# Mutating an antibody Fv against a bacterial SnoaL-like protein

The starting design is an antibody Fv that rests against a bacterial SnoaL-like domain-containing protein, mainly through CDR-H3 and CDR-L1. All structures and binding effects here are computed, so experiments might tell a different story.

Target: MNTEQIAQRLVELCRQGEYEQAQVELYADDAVSIEPEGLPPEALGNVRGMDAIREKGRKFNEGIETMHGSSVSDPVVAGNWFSLSMRLDVTMKGRGRIDMSEICVYRVRDGKIVHEQFFYDVG

Starting design: VH: QVQLVQSGAEVKKPGSSVKVSCKASGYTLTELDRSWVRQAPGQGLEYLGYINFNTGNTNYNEKFKGRVTITADKSTSTAYMELSSLRSEDTAVYYCARIYAGIFWGPFIDVWGQGTMVTVSS VL: DVVMTQSPLSLPVTLGQPASISCRSSQSLLYTKDDSVLNWFQQRPGQSPRRLIYKASNRLSGVPDRFSGSGSGTDFTLKISRVEAEDVGVYYCMQNLKEPLTFGQGTKLEIK

In silico complex, binder last:
């Protein structure tokens, strides 16, 4: 699959809530996952490899009391890179209901996602 | 490195108000969310609340019954905490601290200002 | 509010001896199966607080390894394996699972 096809497939799966399937189907085993700079050490951190990426996702999901909804933009594609925005309406443990937004940036190499990077306000 | 620099000590009379400033400076992140914690002499730490620096949204500890107001001035990278209807019990060191109000397990406090002594005397 | 209760409130210790500080929360601080949202702070005389431990047992960078945190759920302990003169100060536990953030009363560590 080319970068445009990967981007469209990722958006399709995310819109269906199939985040784990997207990782199984679209990610390279050695992919990296990058969070915003300046986060405290207990925050979701930068990780390498799909085992670590899945564990980061599990820890995030354990913090969710209720997922009320989400939306995912169409992708913007340039060369071997694409981006999208994601909005989550969630109730988080200890924080109540929040509306969070992020920009997600991805790099494709050899038909697989090798890099994901998230941008959101952290304070 | 991020630094939080607070305004100087203040002496106030009961019934008045105090406004303490907290300016962020350093290499990159001057628009950090700011929280406020106080410490009465010989006592422990008490959380007052925080402000999201970019949106102006606030979260307050209900114990202060609407006496606390936290504001931000983005042009100077400065947060302010105002405490009204001061009583002798409000005599304390007031600390500004960076807070992460992120999307996972709760907000975190990690960088502290030097503290501002506020004395309320009759 | 989540109530954090420390004991002892005063802890005189001979130099080189161990110290142990207890913190109990009025409700579970488990956020995930593995992580309790409990922090330990040190406040040396005349200084601002400094974070030592996050998620109950993880030392921050630059914190000496004589400091260790343990516990889960509602019961937590900070240990200093051998107290040094620079360890004098007040130690606080803090929960950040629920608003408002709440601290324990503090434990004043002194050298005998």
């Amino acid at each position: 699959m080319n970068t445009e096809q990967i981007a469209q497939r990722l958006v399709e799966l995310c819109r269906q809530g199939e985040y784990e399937q997207a990782q199984v189907e679209l990610y390279a085993d050695d992919a990296v996952s990058i969070e915003p700079e300046g986060l405290p050490p207990e925050a979701l951190g930068n990780v390498r490899g799909m085992d670590a990426i899945r564990e980061k996702g599990r820890k995030f999901n354990e913090g969710i009391e209720t997922m009320h909804g989400s939306s995912v933009s169409d992708p913007v594609v340039a060369g071997n890179w694409f981006s999208l925005s994601m909005r989550l309406d969630v109730t988080m443990k200890g924080r109540g209901r929040i509306d969070m937004s992020e920009i997600c940036v991805y790099r494709v190499r050899d038909g697989k996602i090798v890099h994901e990077q998230f941008f959101y306000d952290v304070g | 490195q991020v630094q939080l620099v607070q305004s100087g000590a203040e002496v106030k009379k009961p019934g008045s108000s105090v406004k303490v400033s907290c300016k962020a400076s350093g290499y990159t992140l001057t628009e950090l969310d700011r929280s406020w914690v106080r410490q009465a002499p010989g006592q422990g730490l008490e959380y007052l609340g925080y402000i999201n620096f970019n949106t102006g949204n606030t979260n307050y500890n209900e114990k202060f019954k609407g006496r606390v107001t936290i504001t931000a001035d983005k042009s100077t990278s400065t947060a302010y905490m105002e405490l009204s209807s001061l009583r002798s019990e409000d005599t304390a060191v007031y600390y500004c601290a960076r807070i992460y109000a992120g999307i996972f397990w709760g907000p975190f406090i990690d960088v502290w200002g030097q503290g501002t002594m506020v004395t309320v005397s009759s | 509010d989540v109530v954090m209760t420390q004991s002892p409130l005063s802890l005189p210790v001979t130099l080189g001896q161990p110290a142990s500080i207890s913190c109990r929360s009025s409700q579970s601080l488990l956020y995930t199966k593995d992580d309790s949202v409990l922090n330990w702070f040190q406040q040396r005389p005349g200084q601002s607080p400094r974070r030592l431990i996050y998620k109950a047992s993880n030392r921050l960078s630059g914190v000496p390894d004589r400091f260790s945190g343990s516990g889960s759920g509602t019961d937590f302990t900070l240990k200093i394996s051998r107290v040094e003169a620079e360890d004098v100060g007040v130690y606080y536990c803090m929960q950040n699972l629920k608003e408002p953030l709440t601290f324990g009363q503090g434990t004043k560590l002194e050298i005998k």

Binder residues carry H: or L: for the heavy or light chain, and target residues have no prefix. Numbering is sequential along each chain.

In CDR-H3, H:Y100 lies against L39, P40 and V122, H:I103 meets F60 and M100, and H:F104 touches A43 and L44. From the light chain, L:Y31 sits against G63 and K93, while L:R51 forms a salt bridge with E42. Each candidate is built from and compared with the baseline, the best design so far.

## D to S at position H:33 and A to L at position H:101

Should we expect these mutations to leave binding intact, or change it? The prediction is a change for the better, and both enter the baseline.

H:D33 only rests against G123, the target's last residue, whereas serine hydrogen-bonds to its backbone. H:L101 trades alanine's backbone bond to R95 for backbone bonds with V122 and G123. A closer grip on the target's tail may explain the gain, but neither mutation can be credited alone.

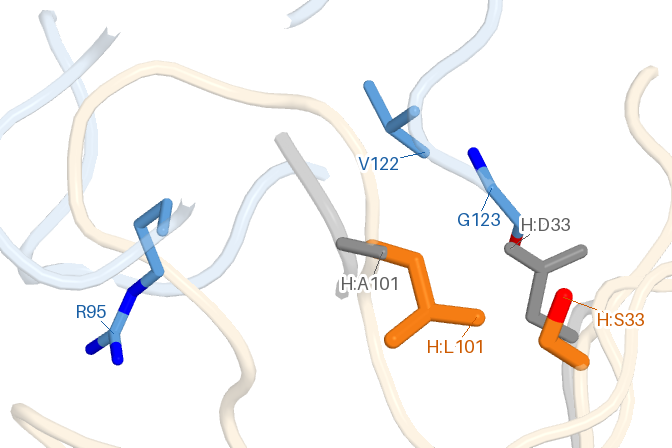
H:33 D to S and H:101 A to L near R95, V122 and G123, with old side chains gray, new ones orange and target residues blue. Dashes in these pictures mark polar contacts in a single prediction; a bond that most other predictions lack is treated as absent in the text.

## F to V at position H:108

Briefly: valine here and binding? It improves predicted binding and joins the baseline.

Both side chains touch P40 and E42, so the contacts do not explain the gain. The smaller residue may simply fit more comfortably in CDR-H3.

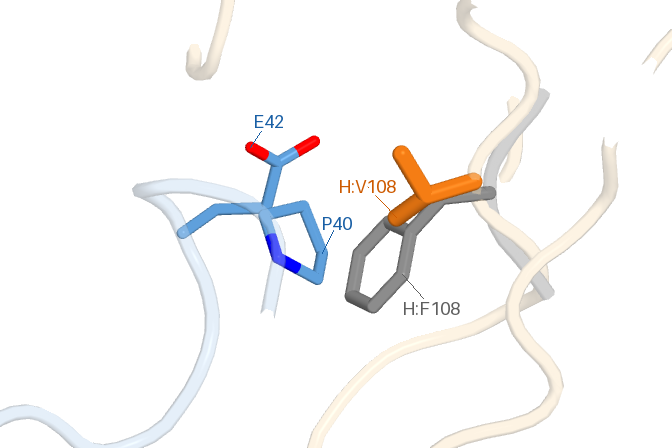
H:108 F to V beside P40 and E42.

## G to Q at position H:102

Should the glutamine candidate be considered a downgrade? No, it is essentially a lateral move in the predictions, and glycine stays.

Glycine's backbone hydrogen-bonds to R95 and V122. Glutamine keeps the V122 bond and leans against that residue, but loses the R95 bond, which may be an even trade.

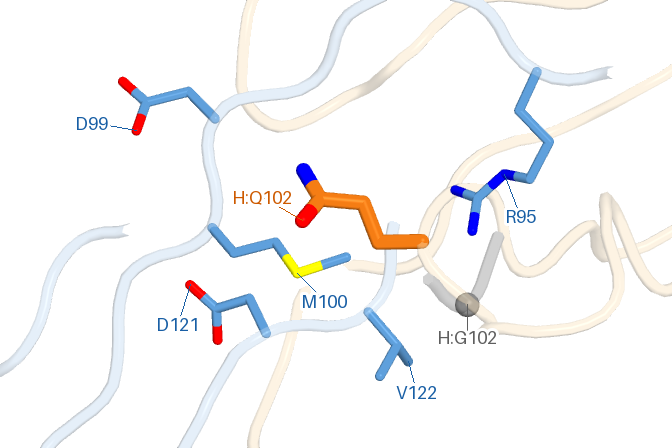
H:102 G to Q near R95, M100 and V122.

## N to L at position H:52 and G to H at position H:102

What should we expect this pair to do to binding strength? Weaken it greatly, by prediction, so neither is kept.

In CDR-H2, H:N52 touches G123, while leucine finds no lasting partner. H:H102 reaches A43 and keeps the backbone bond to R95, but gives up the one to V122. Both mutations remove contacts with the tail, and either could be responsible.

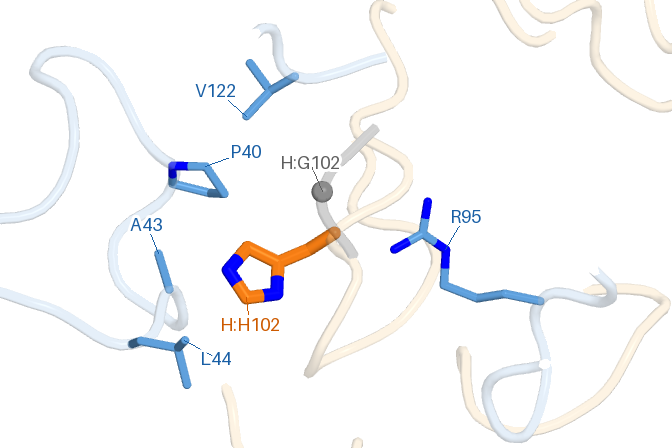
H:102 G to H near A43, R95 and V122.

## F to Y at position H:104

Is tyrosine an upgrade? No, more of a predicted sidegrade, and phenylalanine remains.

Tyrosine retains the contacts with L44 and F60, reaches M92 and M100, and adds a backbone bond to R95. Losses elsewhere, including the salt bridge from L:D35 to K59, may offset these gains.

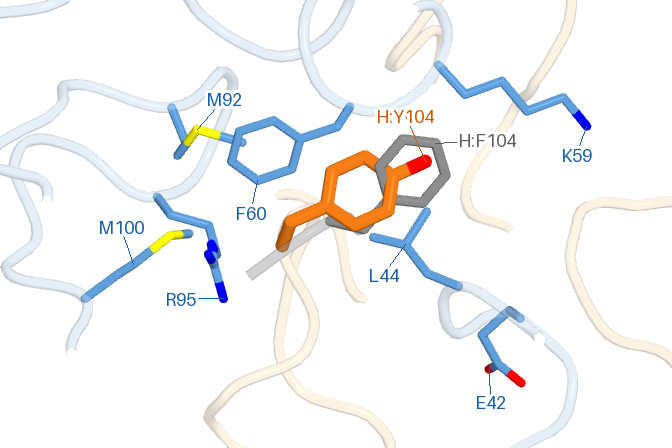
H:104 F to Y among L44, F60, M92 and M100.

## T to Y at position H:30

Should we expect this mutation to change binding? It leaves predicted binding intact and is not carried forward.

In CDR-H1, threonine only grazes D121. Tyrosine reaches E37, G38 and V122 and hydrogen-bonds to the E37 backbone. Extra contacts need not make a better design.

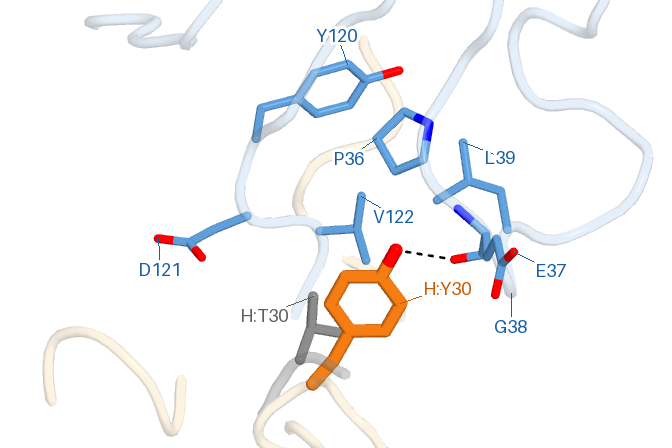
H:30 T to Y near E37, G38, D121 and V122.

## K to L at position L:55

In short: leucine here and binding? No real effect is predicted, so lysine stays.

Both residues lie against E42. Leucine removes a positive charge close to the target's K59, but that repulsion seems to matter little, or is balanced by shifts in the heavy chain's contacts.

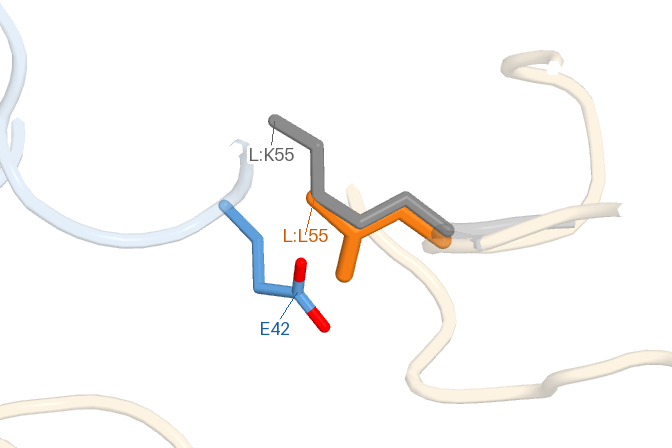
L:55 K to L beside E42.

## L to F at position H:101

Does the phenylalanine candidate count as a downgrade? Yes, a predicted downgrade, and the baseline keeps leucine.

Both touch G123, but phenylalanine loses the backbone hydrogen bond with V122. The larger, rigid ring may keep the loop from settling against the tail.

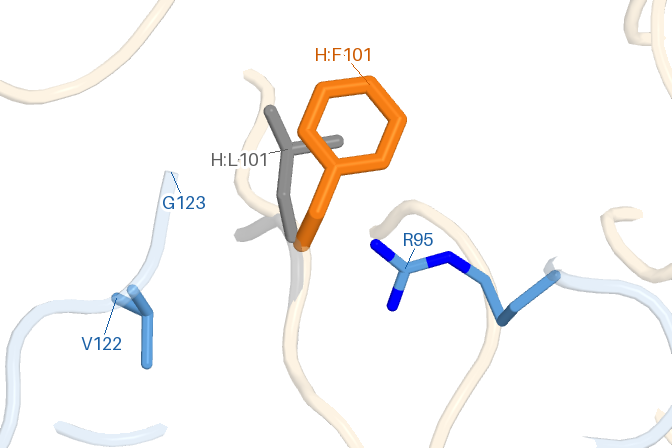
H:101 L to F near R95, V122 and G123.

## G to L at position H:102

What might leucine do to binding strength here, if anything? It is predicted to strengthen it greatly, and this candidate becomes the baseline.

Glycine offers only backbone bonds. Leucine keeps the one to R95, loses the one to V122, and nestles among P40, E42, A43 and V122. Its branched, nonpolar side chain probably fills space between the target's P40 loop and its tail.

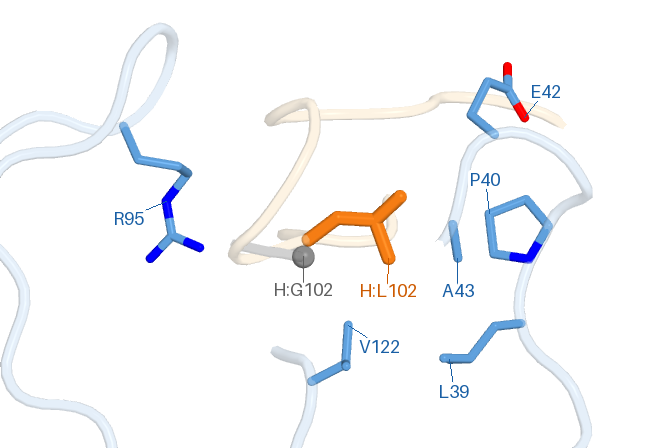
H:102 G to L among P40, E42, A43, R95 and V122.

## F to E at position H:104 and Y to S at position L:31

Is this pair an upgrade? No, it is a large predicted downgrade, and both are dropped.

Glutamate still touches L44 and F60 and bonds to the L44 backbone, but loses the K59 contact and brings charge into nonpolar surroundings. Serine forfeits tyrosine's contacts with G63 and K93, hydrogen bonds included. Either lost ring could be costly, and this candidate cannot separate them.

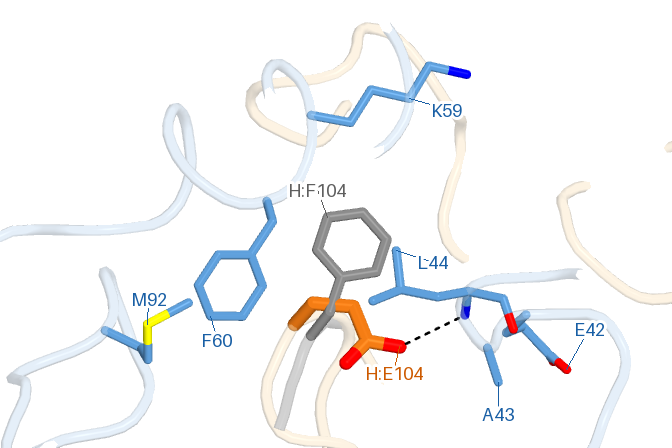
H:104 F to E near L44, K59 and F60.

## L to Y at position H:29 and I to Y at position H:103

Should we expect two tyrosines to leave binding intact, or change it? Leave it intact, the prediction says, and the baseline stands.

Neither residue at H:29 holds on to the target. At H:103, tyrosine keeps I98 and M100 but exchanges F60 and M92 for Y120 and a hydrogen bond to the D121 backbone, possibly a fair swap.

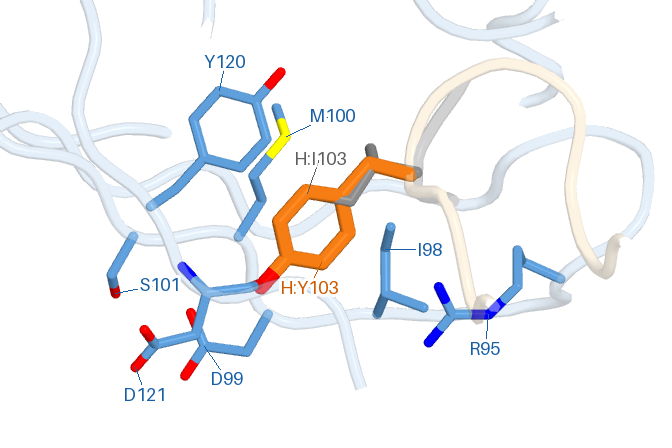
H:103 I to Y near I98, M100, Y120 and D121.

## L to V at position H:29

Briefly: this valine and binding? Essentially no computed effect, so leucine remains.

Neither side chain makes lasting contact with the target, which probably explains the tolerance.

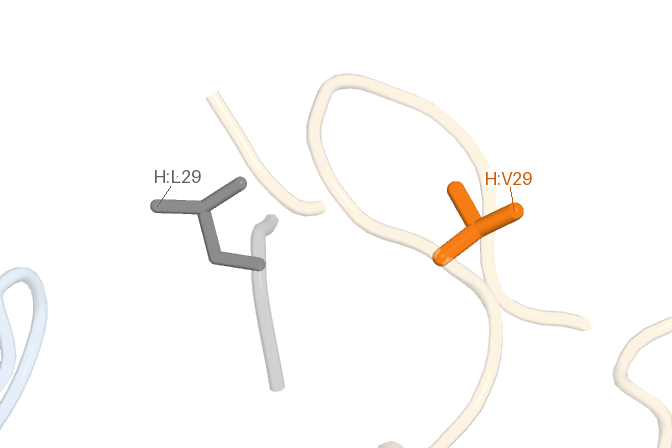
H:29 L to V, with the old binder overlaid on the new pose and no target residue close enough to draw.

## S to Q at position H:33

Should this candidate be considered a downgrade from the baseline? Yes, a large one by prediction, and serine is retained.

In this baseline, serine only brushes G123. Glutamine makes fuller contact there, and H:W105 gains a bond to the E42 backbone, so the contacts do not explain the drop. Crowding by the longer side chain is one possibility.

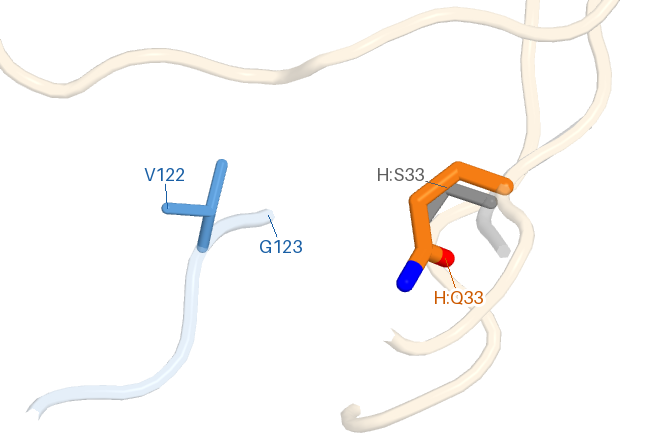
H:33 S to Q beside V122 and G123.

## Y to N at position L:54

What would we expect asparagine to do to binding strength? Probably nothing, according to the prediction, and tyrosine stays.

This framework tyrosine lies against P41 and E42. Asparagine loses P41 but still touches E42 and hydrogen-bonds to it, which may compensate.

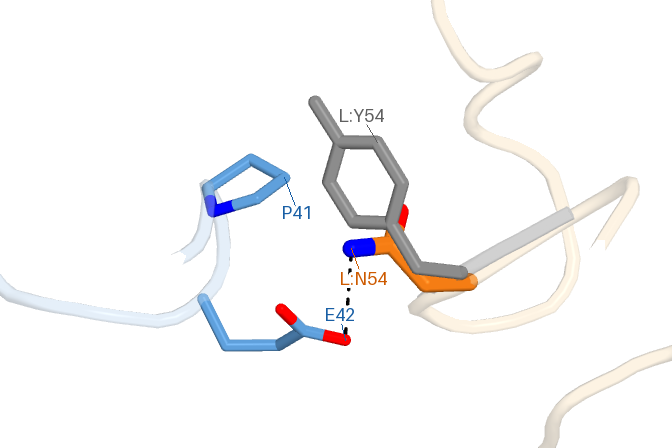
L:54 Y to N beside P41 and E42.

## L to H at position H:102

Is histidine an upgrade? No, it is predicted to be a steep downgrade, so leucine is kept.

Histidine touches V122 and forms a backbone bond with it, but loses P40, E42, A43 and the bond to R95. Neighboring H:I103 also shifts from F60 and M92 toward P40 and E42. The flat, more polar ring seems unable to fill leucine's space.

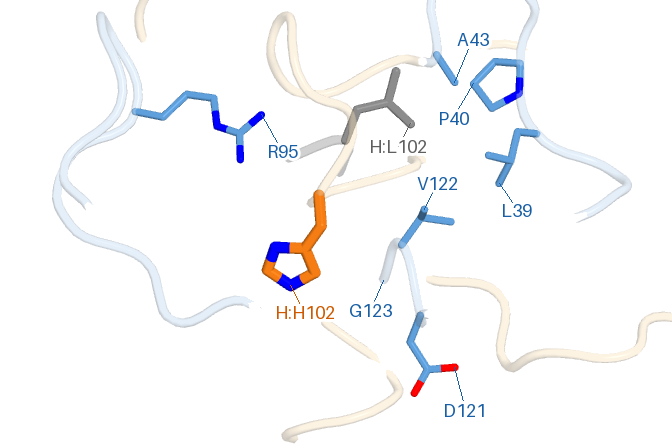
H:102 L to H near P40, A43, R95 and V122.

## The resulting design and what this target wants

The best design carries D to S at position H:33, A to L at H:101, G to L at H:102 and F to V at H:108. Its predicted binding is far better than the start's, and its interface is modelled with confidence.

Final design: VH: QVQLVQSGAEVKKPGSSVKVSCKASGYTLTELSRSWVRQAPGQGLEYLGYINFNTGNTNYNEKFKGRVTITADKSTSTAYMELSSLRSEDTAVYYCARIYLLIFWGPVIDVWGQGTMVTVSS VL: DVVMTQSPLSLPVTLGQPASISCRSSQSLLYTKDDSVLNWFQQRPGQSPRRLIYKASNRLSGVPDRFSGSGSGTDFTLKISRVEAEDVGVYYCMQNLKEPLTFGQGTKLEIK

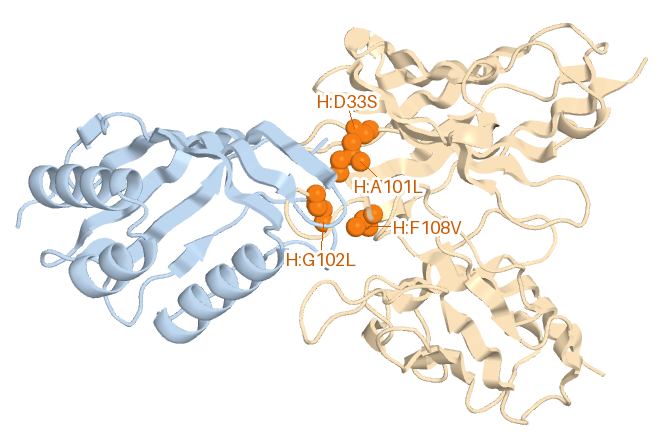
The final complex, with the target pale blue, the binder pale orange and the mutated side chains as orange spheres.

The predictions favor a nonpolar CDR-H3 spanning the target's P40 loop, the patch around F60 and M100, and the tail, with backbone bonds to R95 and G123. The clearest preference is for leucine at H:102, where glycine and histidine fare far worse and glutamine only matches glycine. Leucine at H:101 and valine at H:108 each do better than phenylalanine.

H:Y100, H:I103 and H:F104 supply further nonpolar contact, and tyrosine appears tolerated at the latter two. From the light chain, L:Y31 holds K93 and L:R51 pairs with E42, though neither is mutated alone. The substitutions tried at H:29, H:30, L:54 and L:55 matter little.

The predictions also favor small serine over glutamine at H:33. They argue against combining leucine at H:52 with histidine at H:102, and against replacing the rings at H:104 and L:31 together with glutamate and serine.